Engineer: A tryptophan sits on a strand of our target, a Caudoviricetes virion structural protein, facing an 85-residue minibinder.

The target is: MAQTLQEKFIDLINTKNPGLNLTLADVTFGDPAPYTPSTEGDARNTVLTLTAKPESPGFRGSKEYHFTRFNLTHPNGEDAYSWAVTDVHEPWQDDAYALQQFNMNLPNDKPTLDDVTITRWTVPEEPNNLYVKIKLHDTLLKWWGSFVIQVEDVGKQQLMFATGELDGFN

The binder starts as: QENPNYIPVTIEFESDDIDPKNFKIEVKDGKFYLVSGDKEILLESEELKLAAKRFLDDGFYVLAMPSKLGENRYRLQMLIFQEVF

A model of the two together, with the target as the first chain:
Amino acid sequence: MAQTLQEKFIDLINTKNPGLNLTLADVTFGDPAPYTPSTEGDARNTVLTLTAKPESPGFRGSKEYHFTRFNLTHPNGEDAYSWAVTDVHEPWQDDAYALQQFNMNLPNDKPTLDDVTITRWTVPEEPNNLYVKIKLHDTLLKWWGSFVIQVEDVGKQQLMFATGELDGFN
Amino acid sequence: QENPNYIPVTIEFESDDIDPKNFKIEVKDGKFYLVSGDKEILLESEELKLAAKRFLDDGFYVLAMPSKLGENRYRLQMLIFQEVF
Repeated sequence: MAQTLQEKFIDLINTKNPGLNLTLADVTFGDPAPYTPSTEGDARNTVLTLTAKPESPGFRGSKEYHFTRFNLTHPNGEDAYSWAVTDVHEPWQDDAYALQQFNMNLPNDKPTLDDVTITRWTVPEEPNNLYVKIKLHDTLLKWWGSFVIQVEDVGKQQLMFATGELDGFN
Repeated sequence: QENPNYIPVTIEFESDDIDPKNFKIEVKDGKFYLVSGDKEILLESEELKLAAKRFLDDGFYVLAMPSKLGENRYRLQMLIFQEVF
């Protein structure tokens, strides 16, 4: 049986704090937020507050935890598309299809349609391209950021490369 | 600046037709393969060697998108993540 991400998070806390025996039922999760560590090389980029529930028999108060989420905003810091795929455009108009292509090689913890906002645009100077942006909601425990897929339909030919010198027209 | 969470990889390779909508990235003996139907294509690059060394013992995720460049020519773009929990 697969654990939820919140259950995995609690397990990490207990591993770092032997004997604490915290349970998911003891706490309320706050929203993840960006965190900038003071130590160079520290990959922790997220802070999240757990708050003990009033009904917890063994815990009170709250505590900030620092951890790492995958920020998928373009690795070079650019907000432009990161990846190209060769495909016809029509299936990519379906959010479920686009998300499946994004998720297909993830072994677990796949984002769902409720975890993402998918937007699309075209560029007039690029008639063969459809751009698909998958925005991962900032409240997710494992992910944040966005990922752009350039869908290039190479089955279309540009008319400017066709010959305009015709033979006969009656 | 290198991001410690993931390694971007771009590889061009030759193959008979593969299905870019139905494939897997598999790892065997620290080597990455693209598997599509009966085809198994060894993927090689310096970035993949780094990814294998950095991430594979700790668990990993892959986002991958193959593109067809021409007859029997493909480009595979990947983002390889260390699983952190």

Analyst: That is the target's Trp83. All structures and binding changes here come from computation, not measurement. Substituted residues are the binder's, and the partners they touch are the target's.

Engineer: What happens with Q77M and L79F, on one binder strand?

Analyst: They are predicted to impair binding. Met77 still lies against Trp83, but the hydrogen bond from Gln77 to the Ala84 backbone gives way to a backbone bond with Trp83. Phe79 leaves Trp83 for Ser82 and Phe147. Either could be responsible, and the starting sequence remains the working design.

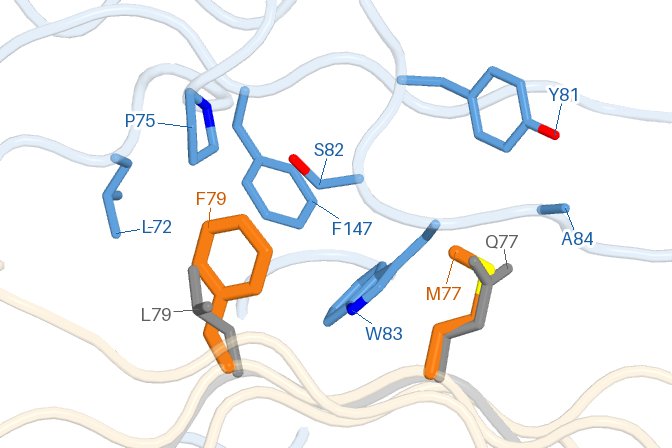
Q77M and L79F near Ser82, Trp83 and Phe147, with old side chains gray, new ones orange and target residues blue. Throughout, dashed lines are the polar contacts of just the one model drawn; the text follows the consensus of the predictions, so the two can differ.

Engineer: And M78S with E83K?

Analyst: The complex is predicted to be greatly destabilized. Met78 only grazed Trp83, and Glu83 sat near the like-charged Asp109. Reversing that charge looks reasonable, but this candidate has no reliable pose to interpret.

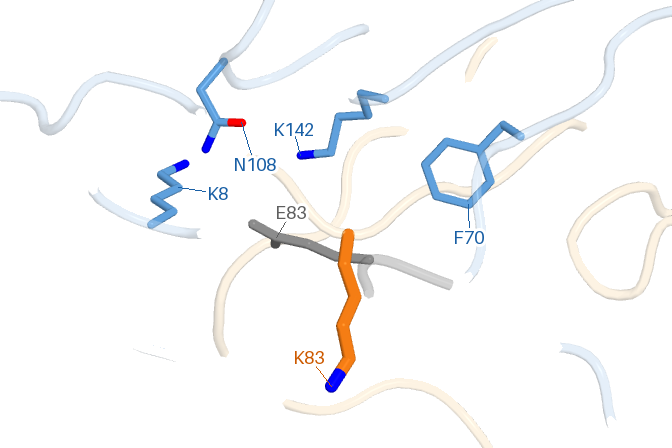
E83K overlaid on the earlier pose, near Lys8 and Lys142.

Engineer: How about F60Y and A64E?

Analyst: Predicted binding is impaired. Tyr60 loses a faint contact with Pro107. Glu64 gains a hydrogen bond to Asn105, but the binder's Ile25 loses its own, so the glutamate may merely displace an existing partner.

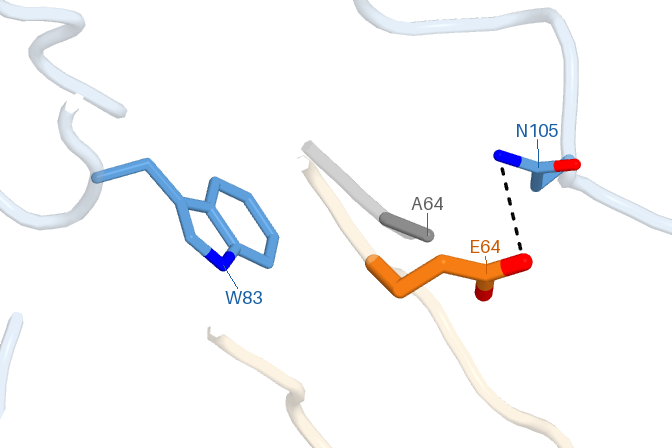
A64E beside Trp83 and Asn105.

Engineer: What about K24S with M78L?

Analyst: This pair is predicted to destabilize the complex. Old and new side chains alike just brush Asn105 and Trp83, respectively. The binder's Phe81 loses Trp143, but the contacts explain little.

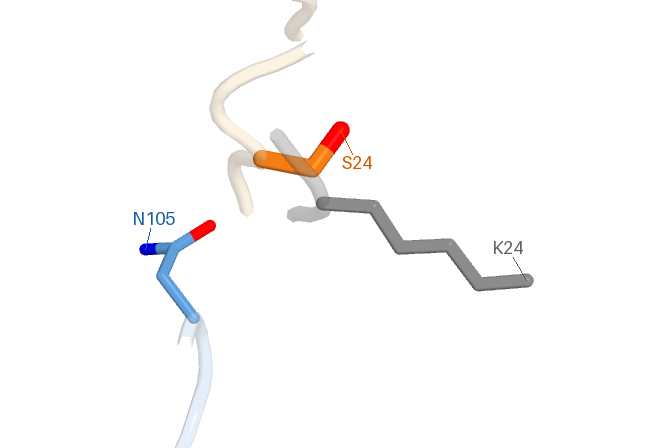
K24S beside Asn105.

Engineer: And L63I plus L79D, on neighbouring strands?

Analyst: Together they are predicted to impair binding. Ile63 keeps leucine's partners, Leu72, Phe102 and Leu106, and adds Phe147. Asp79 gives up packing on Trp83, and a charge plausibly suits this aromatic surface poorly.

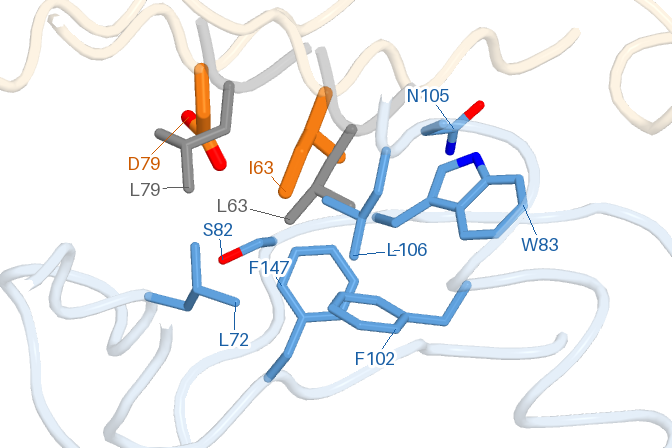
L63I and L79D among Trp83, Phe102 and Phe147.

Engineer: What of L63S and L79W?

Analyst: They are predicted to impair binding severely, leaving no trustworthy pose. Serine may be too small and polar for leucine's hydrophobic patch, or tryptophan too bulky beside Trp83.

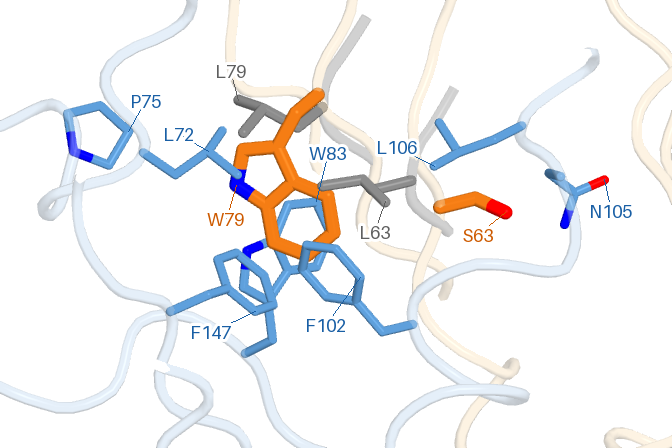
L63S and L79W overlaid on the earlier pose, near Leu72, Trp83 and Phe102.

Engineer: How does Y61D with L79M fare?

Analyst: It is predicted to destabilize the complex. Tyr61 packed along a target loop and hydrogen-bonded to Asn108, Asp109 and Lys142, whereas the short aspartate reaches only Pro107. Met79 trades Trp83 for Phe147. Losing the tyrosine's network probably matters, though it isn't tested alone.

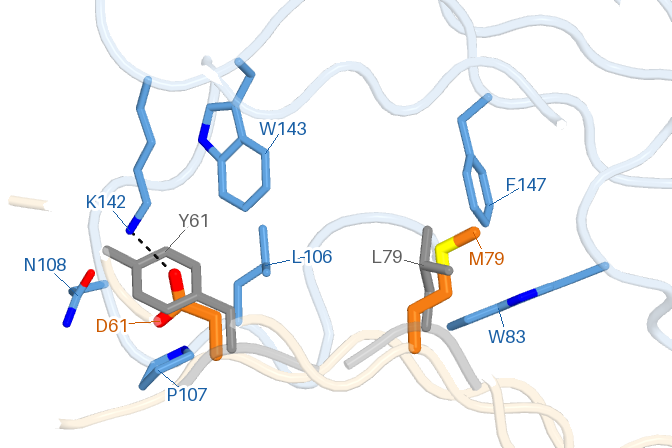
Y61D and L79M near Trp83, Pro107, Asn108 and Lys142.

Engineer: And M65F with V84T?

Analyst: This candidate is predicted to improve binding and becomes the working design. Phe65 keeps Trp83 and Ile149 and exchanges Gln101 for Phe147, while the binder's Pro66 gains a backbone hydrogen bond with Thr86. Thr84 touches Phe70 more lightly than valine did. A ring among aromatic neighbours is an appealing explanation, but the substitutions share the credit.

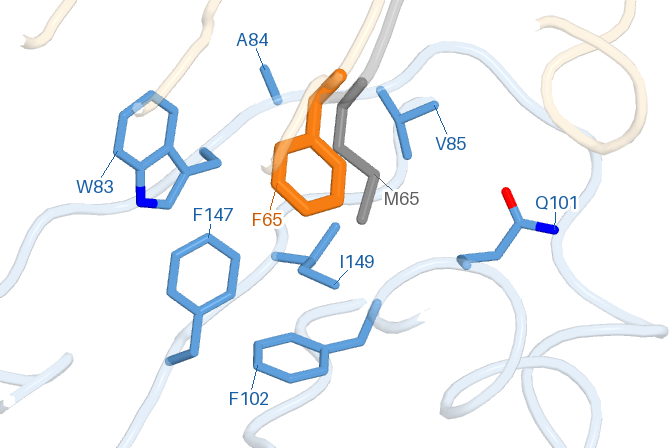
M65F among Trp83, Phe147 and Ile149.

Engineer: What does Q77R do on that background?

Analyst: It is predicted to stabilize the complex, so it carries forward. Arg77 retains packing on Trp83 without glutamine's bond to Ala84, and the binder's Phe65 picks up Val85. Arginine's positive charge may suit the indole ring, though that is an inference.

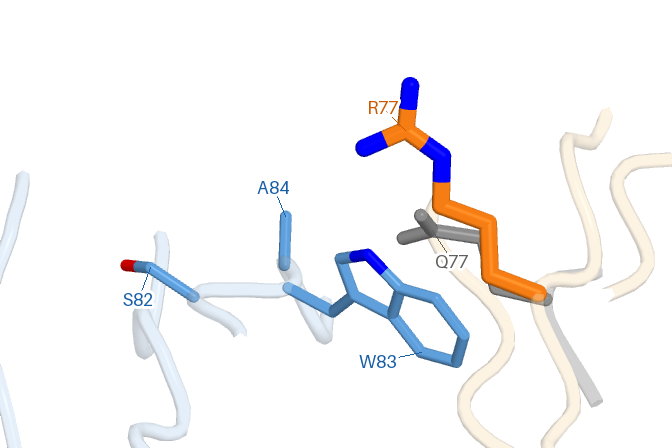
Q77R beside Ser82, Trp83 and Ala84.

Engineer: What about N5S, L63T and F81Y?

Analyst: Predicted binding is sharply impaired. Ser5, previously a glancing loop contact, settles on Phe70. Thr63 holds only Phe102, losing Leu72 and Leu106, and Tyr81 keeps Phe70 but also loses Leu72. Thinner hydrophobic packing may be the cost.

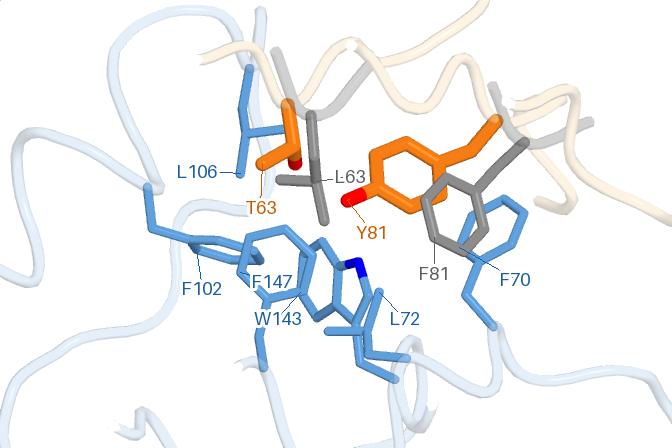
F81Y and L63T near Phe70, Leu72 and Phe102.

Engineer: And L63D alone?

Analyst: By itself it is predicted to destabilize the complex drastically, and no dependable pose emerges. Burying a carboxylate against Leu72, Phe102 and Leu106 would likely cost both hydration and leucine's packing.

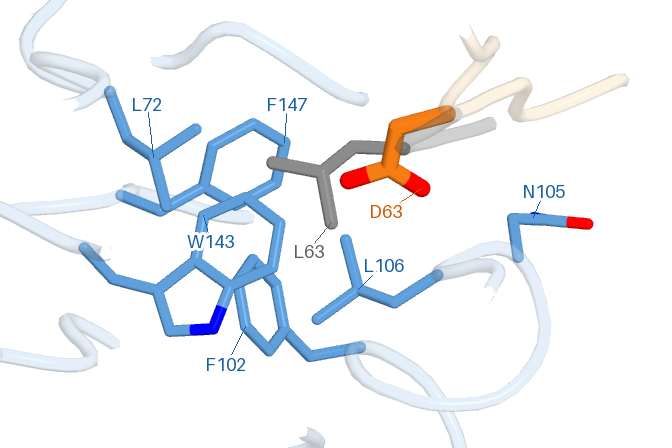
L63D with Leu72, Phe102 and Leu106.

Engineer: How about S67V?

Analyst: Predicted binding is essentially unchanged. Valine rests on Ala84 and Val85 just as serine did, so the working design keeps Ser67.

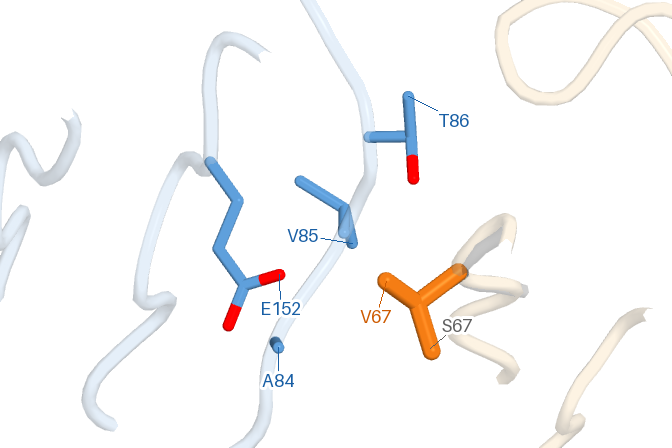
S67V beside Ala84 and Val85.

Engineer: What follows from N5D, K21S and R77Q?

Analyst: The trio is predicted to impair binding. Asp5 has no stable partner, and position 21 moves from Asp87 to Tyr97. Gln77 bonds to the Ser82 and Ala84 backbones, while the binder's Pro8 loses Trp83. The result agrees with arginine being preferred at 77, without isolating it.

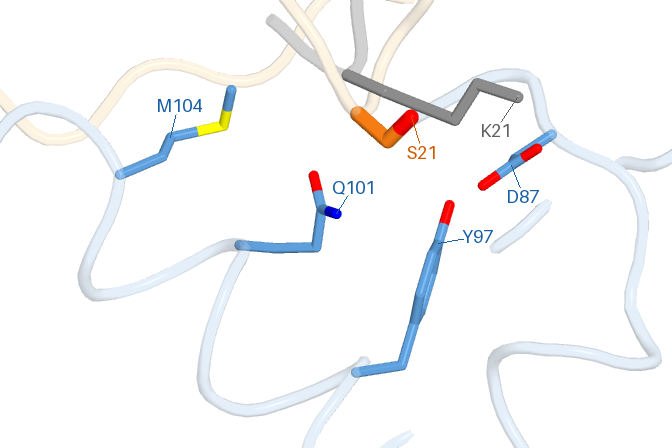
K21S near Asp87 and Tyr97.

Engineer: And F23I, L63M and E83R?

Analyst: A large destabilization of the complex is predicted. Ile23 loses phenylalanine's contact with Met104, Met63 keeps Leu72 and Leu106 but misses Phe102, and Arg83 loses a light touch on Phe70. Shape may matter as well as hydrophobicity, but blame can't be apportioned.

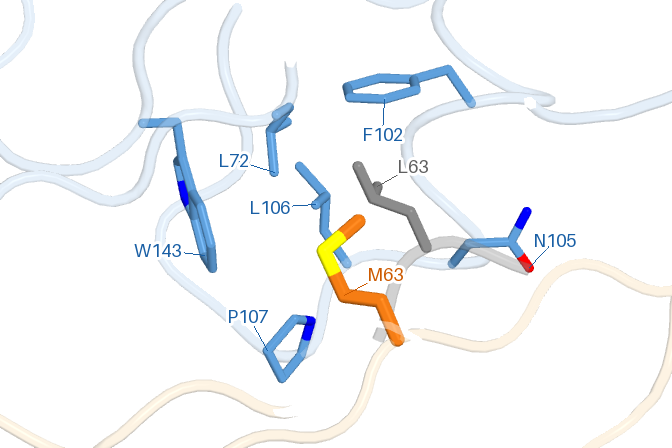
L63M near Leu72, Phe102 and Leu106.

Engineer: What about Y6Q, K21T and F60V?

Analyst: They are predicted to improve binding, and all join the working design. Gln6 replaces tyrosine's hydrogen bonds to Thr73 and the target's Tyr81 with one to the Asn71 backbone. Thr21 stays against Asp87 and adds a backbone bond to Gln101. Val60, like phenylalanine, skims Pro107. The new loop bonds may help, but no substitution is isolated.

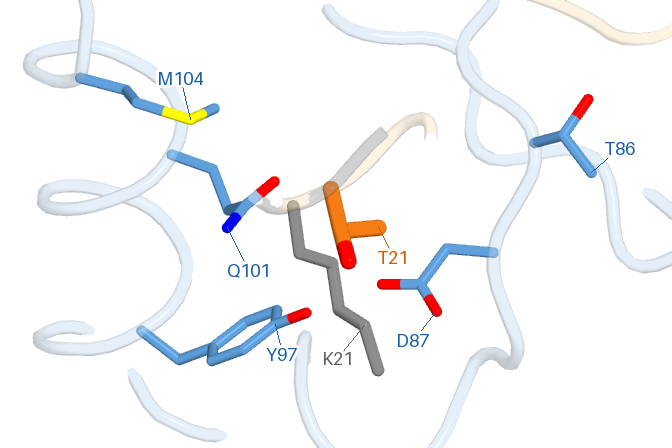
K21T near Asp87 and Gln101.

Engineer: And P66L?

Analyst: It makes no appreciable difference to predicted binding, so Pro66 stays. The hydrogen bond with Thr86 runs between backbones and survives the side-chain swap.

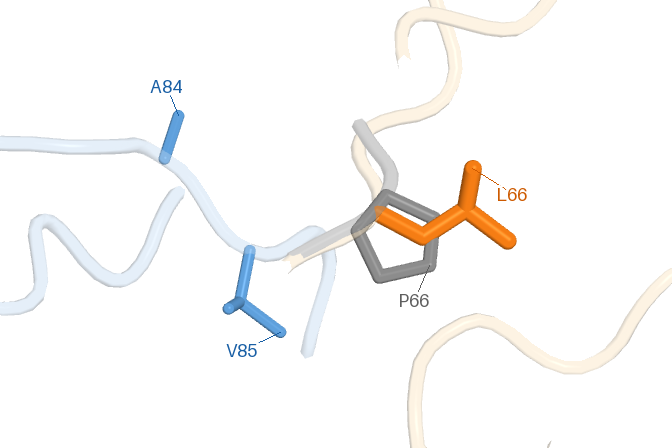
P66L beside Ala84 and Val85.

Engineer: How do V62A, P66A and M78Q fare?

Analyst: They are predicted to impair binding greatly. The binder shifts, with Ala66 bonding to Trp83 instead of Thr86 and Gln78 to Ser82. Ala62 loses valine's faint contacts with Asn105 and Leu106. The substitutions may disturb how the strands sit together.

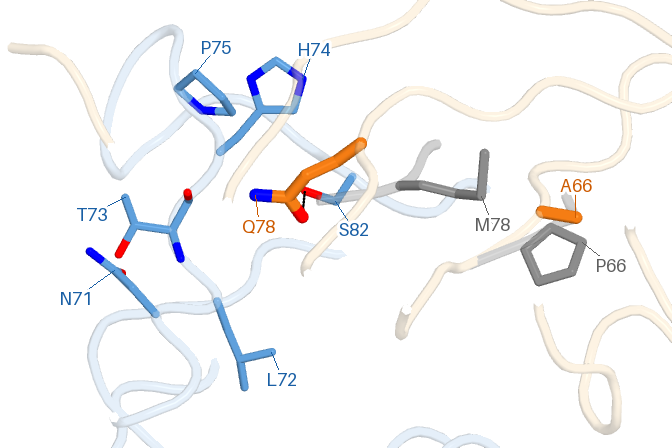
M78Q and P66A near Pro75 and Ser82, with the old binder overlaid on the new pose.

Engineer: Which design is best overall?

Analyst: The one carrying Y6Q, K21T, F60V, M65F, Q77R and V84T. It is predicted to bind far better than the start, with a confidently modelled interface.

Its sequence is: QENPNQIPVTIEFESDDIDPTNFKIEVKDGKFYLVSGDKEILLESEELKLAAKRFLDDGVYVLAFPSKLGENRYRLRMLIFQETF

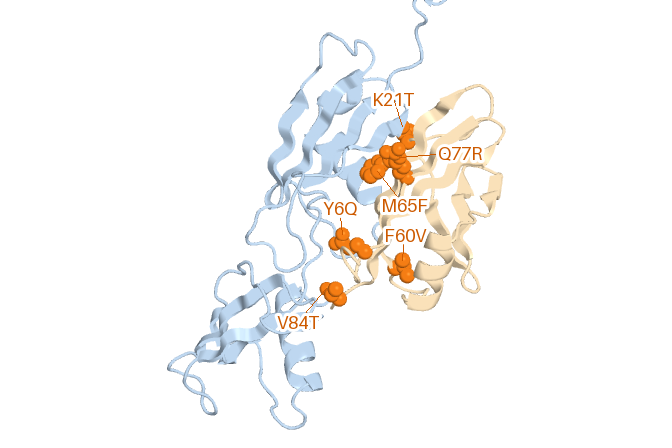
The final complex, with the target pale blue, the binder pale orange and changed side chains as orange spheres.

Engineer: So what does this target want from a binder?

Analyst: The predictions favor covering the target's Trp83 with binder Phe65, Arg77 and Leu79, and setting Leu63 against Phe102, Leu106 and Phe147. Binder Tyr61 supplies both a ring and hydrogen bonds at the Pro107 loop. Aromatic residues at binder positions 23, 81 and 85 cover Met104, Phe70 and Phe9, respectively, while Glu83 forms salt bridges with Lys8 and Lys142. Backbone hydrogen bonds to Thr86, Gln101 and Asn105 secure the edges, and binder positions 66 and 67 tolerate the hydrophobic swaps tried.

Above all, the predictions argue against aspartate at 63, and probably any small polar residue there. Candidates that replace Tyr61, Met78 or Leu79, or put a positive charge at 83, also fare worse, though those substitutions never come alone.